The target is a FAS1 domain-containing protein, possibly just one domain of it.

Target sequence: MATIVETAVSAGSFTTLVAAVTAADLVDTLNGDGPFTVFAPTDEAFAALPQGTVDALLADIPKLTEILTFHVVAGAVHAADVTDGLAAATVNGKELHFSTADGVTVNGAKVVTADIVCDNGVIHVIDAVLLP

Starting binder sequence: DSELYMMSEEELRQLAIREIRDLIAYIEREESKMSSQTQAIFRMIKRFLNKKLRKANSMSKMELIHLIQKVRINQTVVQQLVNQ

Predicted starting complex, target first:
């Protein structure tokens, strides 16, 4: 079974996320023992950001790191663990807020594929980038 | 993977430098053909590669192994983008 990073690479739809994690020097962290839960935006989710956002983050690695670690929860959070109104602390220290009113959302981003199990945690695929 | 652990520190350093330089060259050949979104991704990867190229001469054996693994992750990402 593959790590979170290996799984994201092999899926082929997370190229922006993998490149951003690389630029922020977070690959070794995310290959750690975990368990981690990663809310992974698709490439389409990144493309929906305002023009120039990705380049601006490249010029501000501390901000990029803050955003990326907002997508990571220490621990395994499975879809079955999510109750309406759940809040979970992220690695950057801020909370994610879940809703089950219309499928599962996290800070308003829809979870489009849940519970991708990896060697060191879980990936949930989301349709929007989470901004702290 | 296991092959990297059997290599000397200097062999690893030369391998890392070679793979980094080859990937940068490949990106630079392909990037003008790509969408603006892909070009932004390539800039992220090149930032990482250039930073590590400057540091390669001071890295330990374990740092070099982890670097090669990360370079190979990004080789895969670049190839995926070029093939789309």

The structures and binding effects below may be plausible, but they were all computed, not measured.

## Candidate 1: Q80R

Making Q80R in the starting binder sent predicted binding sharply down. Gln80, on the binder's fourth helix, had hydrogen-bonded to the backbone of target Val9. Arginine lost that bond and rested against Gly12 in a target loop. The longer, charged side chain may have suited this spot less well than a neutral amide.

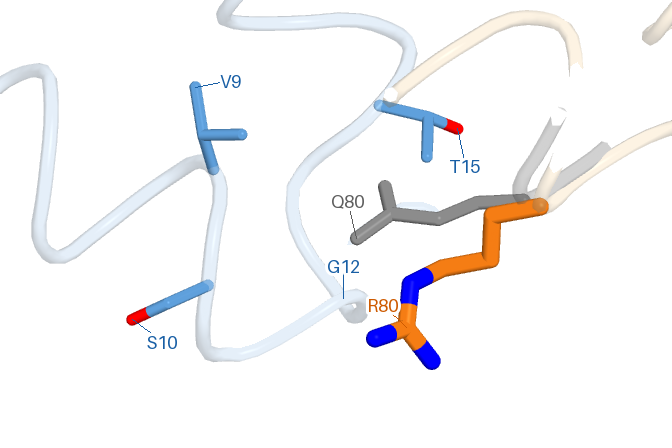
Q80R near target Val9, Ser10, Gly12 and Thr15, with the old side chain in gray, the new one in orange and target residues in blue. In every panel, a dashed line is a polar contact in that particular model; a bond that most other predictions lack is treated as absent in the text.

## Candidate 2: N74K

With N74K, predicted binding deteriorated badly relative to the starting design. Binder Asn74, also on helix 4, had both packed against and hydrogen-bonded to target Thr22. The lysine variant could not be placed reliably, so its contacts were unknown. A positive charge may have been hard to accommodate on this uncharged stretch of target helix.

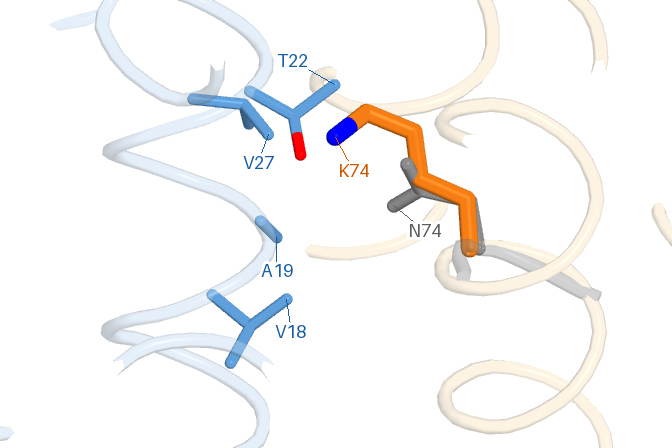
N74K laid onto the earlier design's pose, near target Val18, Ala19, Thr22 and Val27.

## Candidate 3: S36A

S36A left predicted affinity about as it was. Position 36, on the binder's third helix, made no consistent contact with the target as either serine or alanine, so the hydroxyl apparently contributed little. The starting design remained the best so far.

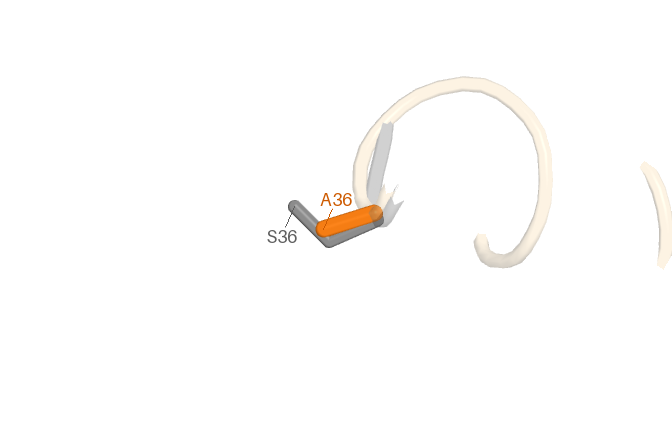
S36A, with no target residue close enough to be drawn.

## Candidate 4: M44W

Modelled engagement of the target fell steeply with M44W. Binder Met44, on helix 3, had lain against a hydrophobic patch formed by target Ala19, Ala20, Val54 and Leu58. Tryptophan kept those contacts and added target Thr16, Ala23 and Leu64, while binder Arg43 gained a contact with target Leu58.

Touching more residues did not mean a better fit. The rigid indole was probably too bulky for a site that flexible methionine could adapt to.

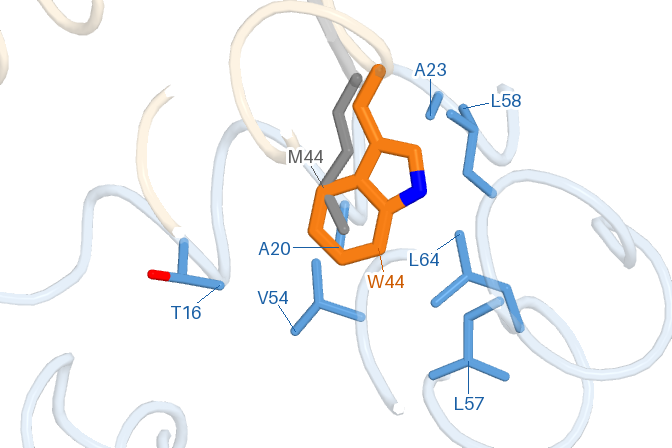
M44W among target Thr16, Ala20, Ala23, Val54, Leu57, Leu58 and Leu64.

## Candidate 5: M44N

Putting M44N into the binder also made predicted binding drop a long way. No dependable pose emerged for the variant. Asparagine is shorter than methionine and polar, so it would probably have covered the hydrophobic patch poorly and lacked partners for its amide. Together with the tryptophan result, this suggested that both shape and nonpolar character mattered here.

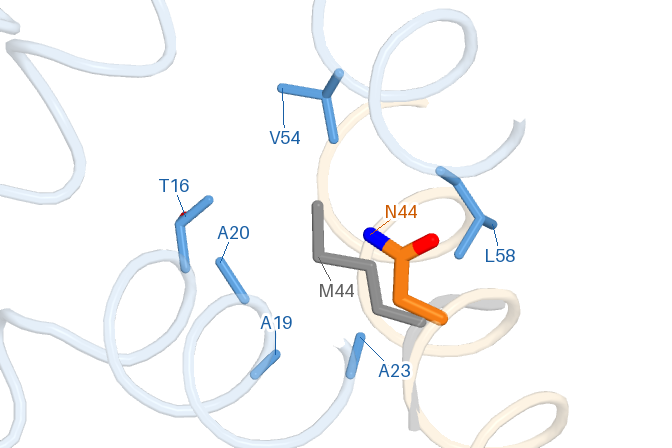
M44N laid onto the earlier design's pose, near target Ala19, Ala20, Val54 and Leu58.

## Candidate 6: F48Y

For F48Y, predicted binding was worse than for the starting design. Binder Phe48, on helix 3, had packed against target Thr22, and tyrosine touched both Thr22 and Ala23. Nearby, binder Met44 traded target Val54 for Ala23, and binder Arg47 lost target Ile61. The added hydroxyl found no hydrogen bond to the target, so it may have brought bulk and polarity with nothing in return.

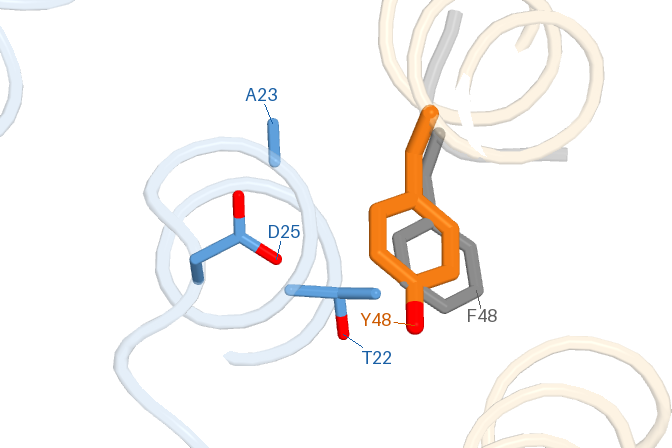
F48Y beside target Thr22, Ala23 and Asp25.

## Candidate 7: K52A

K52A improved predicted affinity, and this candidate became the best design so far. Binder Lys52, on helix 3, had formed a salt bridge with Asp25 in a target loop, whereas alanine made no lasting contact.

The lost contact did not explain the gain. Binder Lys51 already paired with Asp25, though, so the second lysine may have been redundant. Alanine also favors helices, and it removed a positive charge from a segment crowded with them.

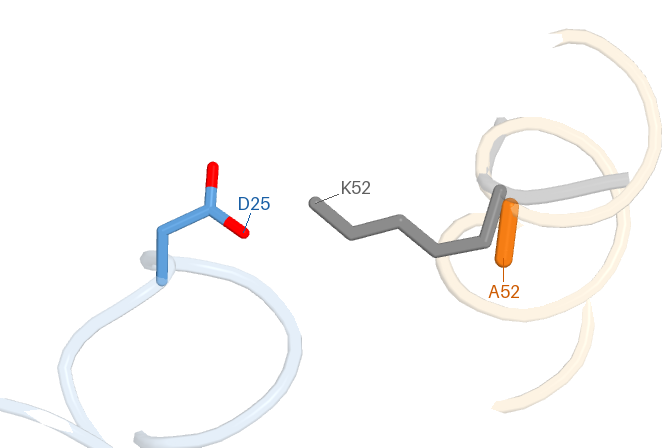
K52A near target Asp25.

## Candidate 8: S36P

Modelled engagement was essentially unchanged when S36P was added to the K52A design. Binder Ser36 had only grazed target Gln51 in that design, and proline made no regular contact. Proline often disrupts helices, but it was probably tolerated here because the position lay near the start of helix 3. It was not carried forward.

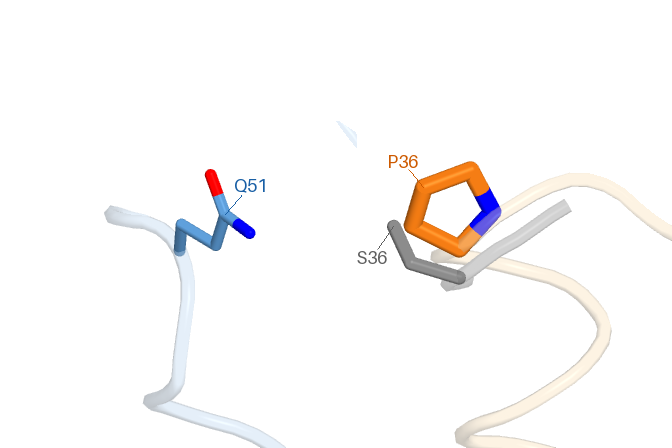
S36P near target Gln51.

## Candidate 9: Q80R with Ala52

Making Q80R in the K52A design lowered predicted binding. This time the binder's arginine kept the hydrogen bond to the backbone of target Val9, added one to the backbone of Ser10, and packed against Ser10 and Gly12. These contacts did not account for the decline. Since arginine fared worse with or without the Val9 bond, its size or charge was a likelier cause than the loss of that bond alone.

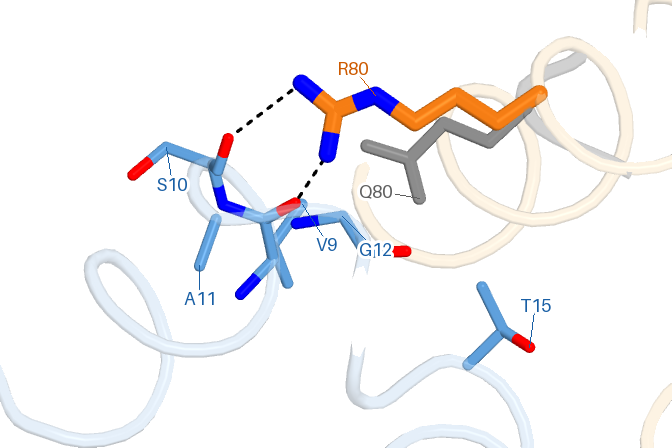
Q80R near target Val9, Ser10, Ala11, Gly12 and Thr15.

## Candidate 10: I41V

With I41V, predicted binding improved over the K52A design, making K52A/I41V the best design so far. Binder position 41, on helix 3, packed against target Thr16 both before and after, so the contacts offered no direct explanation. Valine keeps isoleucine's branched, nonpolar character with one carbon fewer, which may have let the helix sit more comfortably against the target.

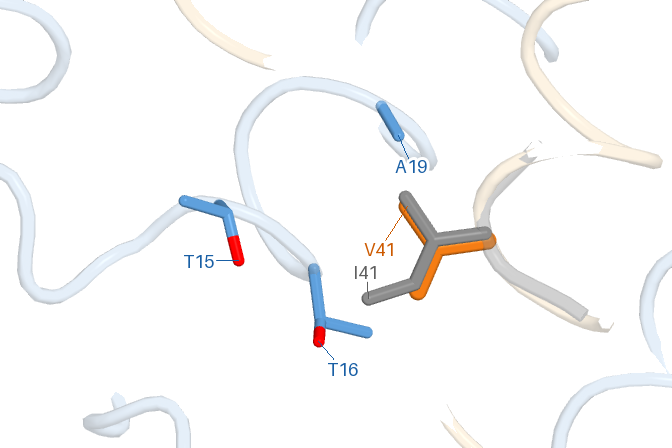
I41V beside target Thr15, Thr16 and Ala19.

## Candidate 11: K61R

K61R left predicted affinity about level with the best design so far. Neither lysine nor arginine at this position on binder helix 4 held a contact with the target. The substitution preserved the positive charge, and it was not kept.

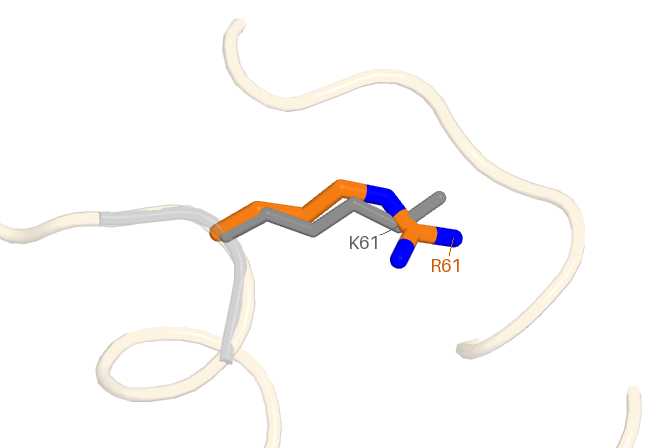
K61R, with no target residue within drawing range.

## Candidate 12: N74L

Modelled engagement of the target waned with N74L. Leucine still packed against target Thr22 but could not make the hydrogen bond that binder Asn74 had provided.

Other binder residues rearranged too. Met44 gained target Ala23 but lost target Val54 and Leu64, the latter a contact it had in the best design so far. Arg47 gave up target Ile61 and hydrogen-bonded to the backbone of target Leu58, while Lys70 gained a salt bridge to target Asp25. The branched leucine may have offered too little new packing to replace the amide's bond.

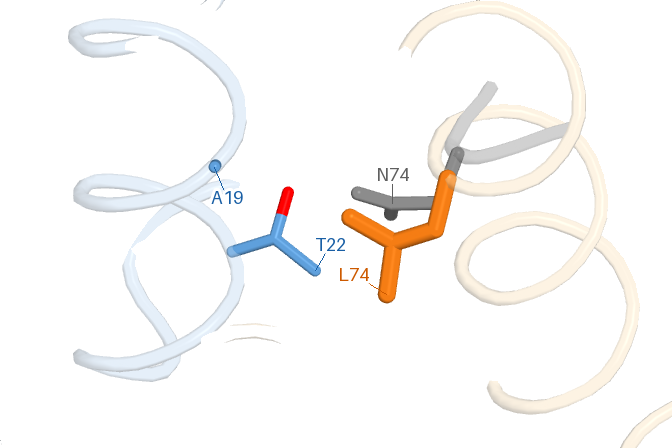
N74L beside target Ala19 and Thr22.

## Candidate 13: F48V

Making F48V in the best design so far brought predicted binding down. Valine touched target Ala23 instead of Thr22. Binder Lys70 left target Val27 to contact Thr22 and pair with Asp25, and binder Met44 again exchanged target Val54 and Leu64 for Ala23. Although still hydrophobic, valine was probably too small to cover the surface the phenyl ring had occupied.

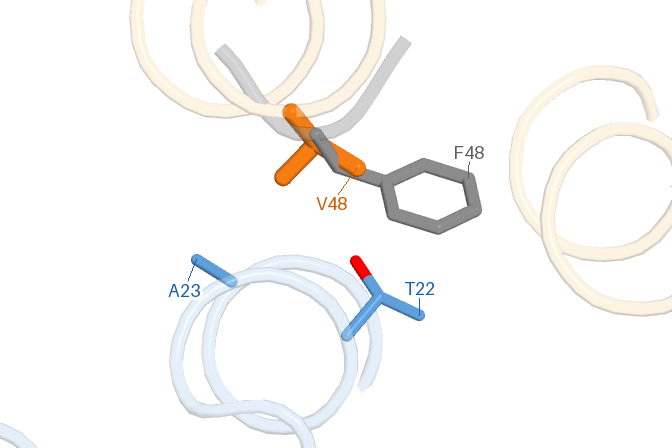
F48V beside target Thr22 and Ala23.

## Candidate 14: L64T

For L64T, predicted binding stayed about the same. The binder's Leu64, on helix 4, had no persistent contact with the target, and neither did threonine. A smaller, more polar residue was apparently acceptable here but offered no advantage, so leucine stayed.

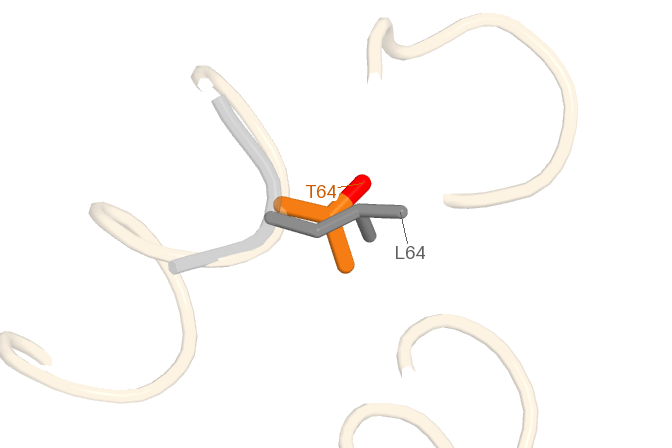
L64T in the binder, with no target residue near enough to be shown.

## Candidate 15: N74M

N74M left predicted affinity roughly as it was and was not carried forward. Methionine lost the hydrogen bond to target Thr22 but spread across Ala19, Thr22 and Ala23. Elsewhere, binder Gln37 gained a hydrogen bond to the backbone of target Ala47, and binder Ala40 moved from target Val54 to Asp55.

The bond to Thr22 therefore seemed replaceable. Methionine may have compensated through broader packing than leucine achieved, without lysine's charge. Binder Met44 also traded target Val54 and Leu64 for Ala23 here, so that shift alone was unlikely to explain the earlier declines.

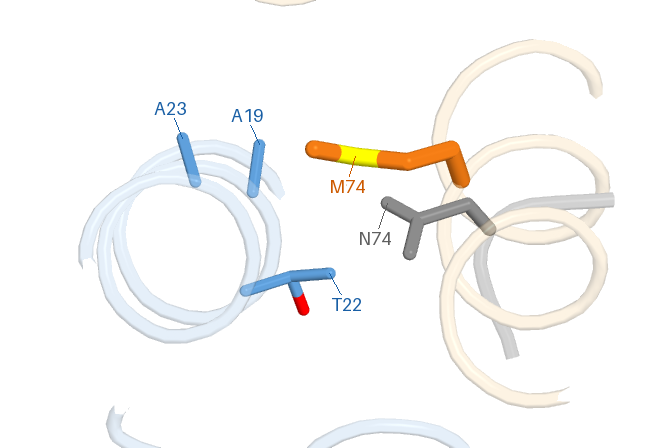
N74M beside target Ala19, Thr22 and Ala23.

## Candidate 16: F48S

Modelled engagement weakened greatly with F48S. Like valine, serine touched target Ala23 and lost Thr22. Binder Lys70 switched its salt bridge from target Asp28 to Asp25, and binder Met44 made the same trade as before. Serine gave up both the ring's size and its hydrophobicity, which could explain why it cost more than tyrosine or valine.

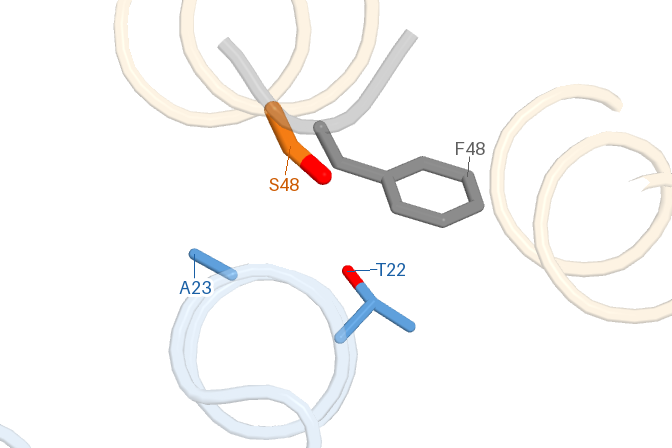
F48S beside target Thr22 and Ala23.

## Candidate 17: V77N

Making V77N sent predicted binding far below that of the best design so far. Binder Val77, on helix 4, had packed against target Thr15 and Val18. Asparagine kept both contacts and added a hydrogen bond to the Thr15 backbone. That bond probably could not repay the cost of stripping water from an amide and setting it against nonpolar Val18.

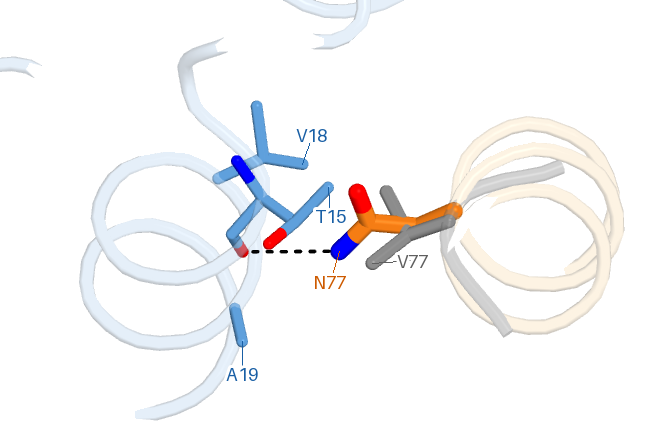
V77N beside target Thr15, Val18 and Ala19.

## Candidate 18: V41F

With V41F, predicted binding deteriorated severely. Binder Val41 had sat against target Thr16, and the phenylalanine variant yielded no trustworthy pose from which to read contacts. Valine's advantage over isoleucine had already hinted at limited room, so the ring was probably too large for the gap.

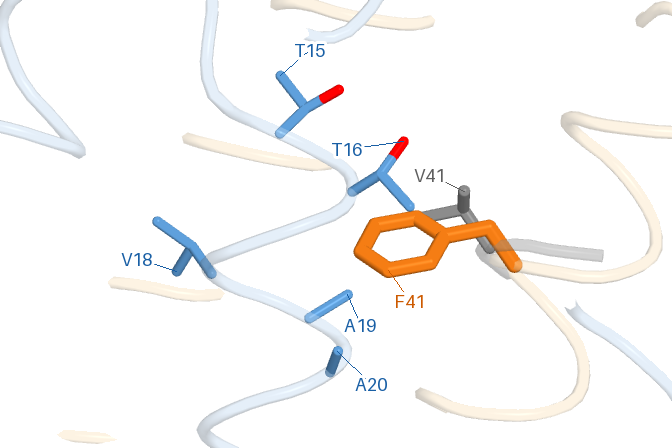
V41F laid onto the earlier design's pose, near target Thr15, Thr16, Val18, Ala19 and Ala20.

## The final design and what the target favors

The best design overall was I41V/K52A. Its predicted binding was far better than that of the starting design, and its interface was modelled with confidence.

Final binder sequence: DSELYMMSEEELRQLAIREIRDLIAYIEREESKMSSQTQAVFRMIKRFLNKALRKANSMSKMELIHLIQKVRINQTVVQQLVNQ

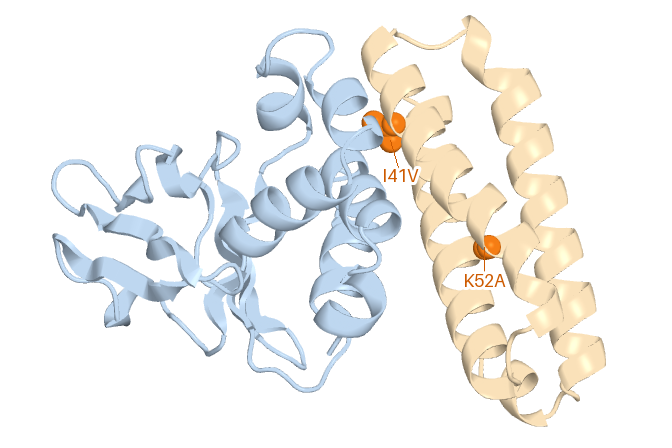
The whole final complex, with the target in pale blue, the binder in pale orange and the substituted side chains, Val41 and Ala52, as orange spheres.

The predictions favored closely fitted, mostly nonpolar side chains on binder helices 3 and 4. On helix 3, that meant a small valine at 41 against target Thr16, a flexible methionine at 44 across target Ala19, Ala20, Val54, Leu58 and Leu64, and phenylalanine at 48 against target Thr22. On helix 4, they favored nonpolar Val77 against target Thr15 and Val18, and neutral Gln80 at the backbone of target Val9. Position 74 accepted either a hydrogen-bonding asparagine or a broadly packing methionine beside target Thr22.

Binder Arg43, Lys51 and Lys70 formed salt bridges with target Asp55, Asp25 and Asp28, respectively, though none was tested by substitution. Alanine was preferred to a second lysine near Asp25 at binder position 52, and the substitutions tried at 36, 61 and 64 made little difference.

The predictions argued against bulky rings at binder positions 41 and 44, small polar residues at 44, 48 and 77, tyrosine or valine at 48, lysine or leucine at 74, and arginine at 80. They gave no reason to chase extra contacts or hydrogen bonds with a side chain whose size or polarity did not suit the surface.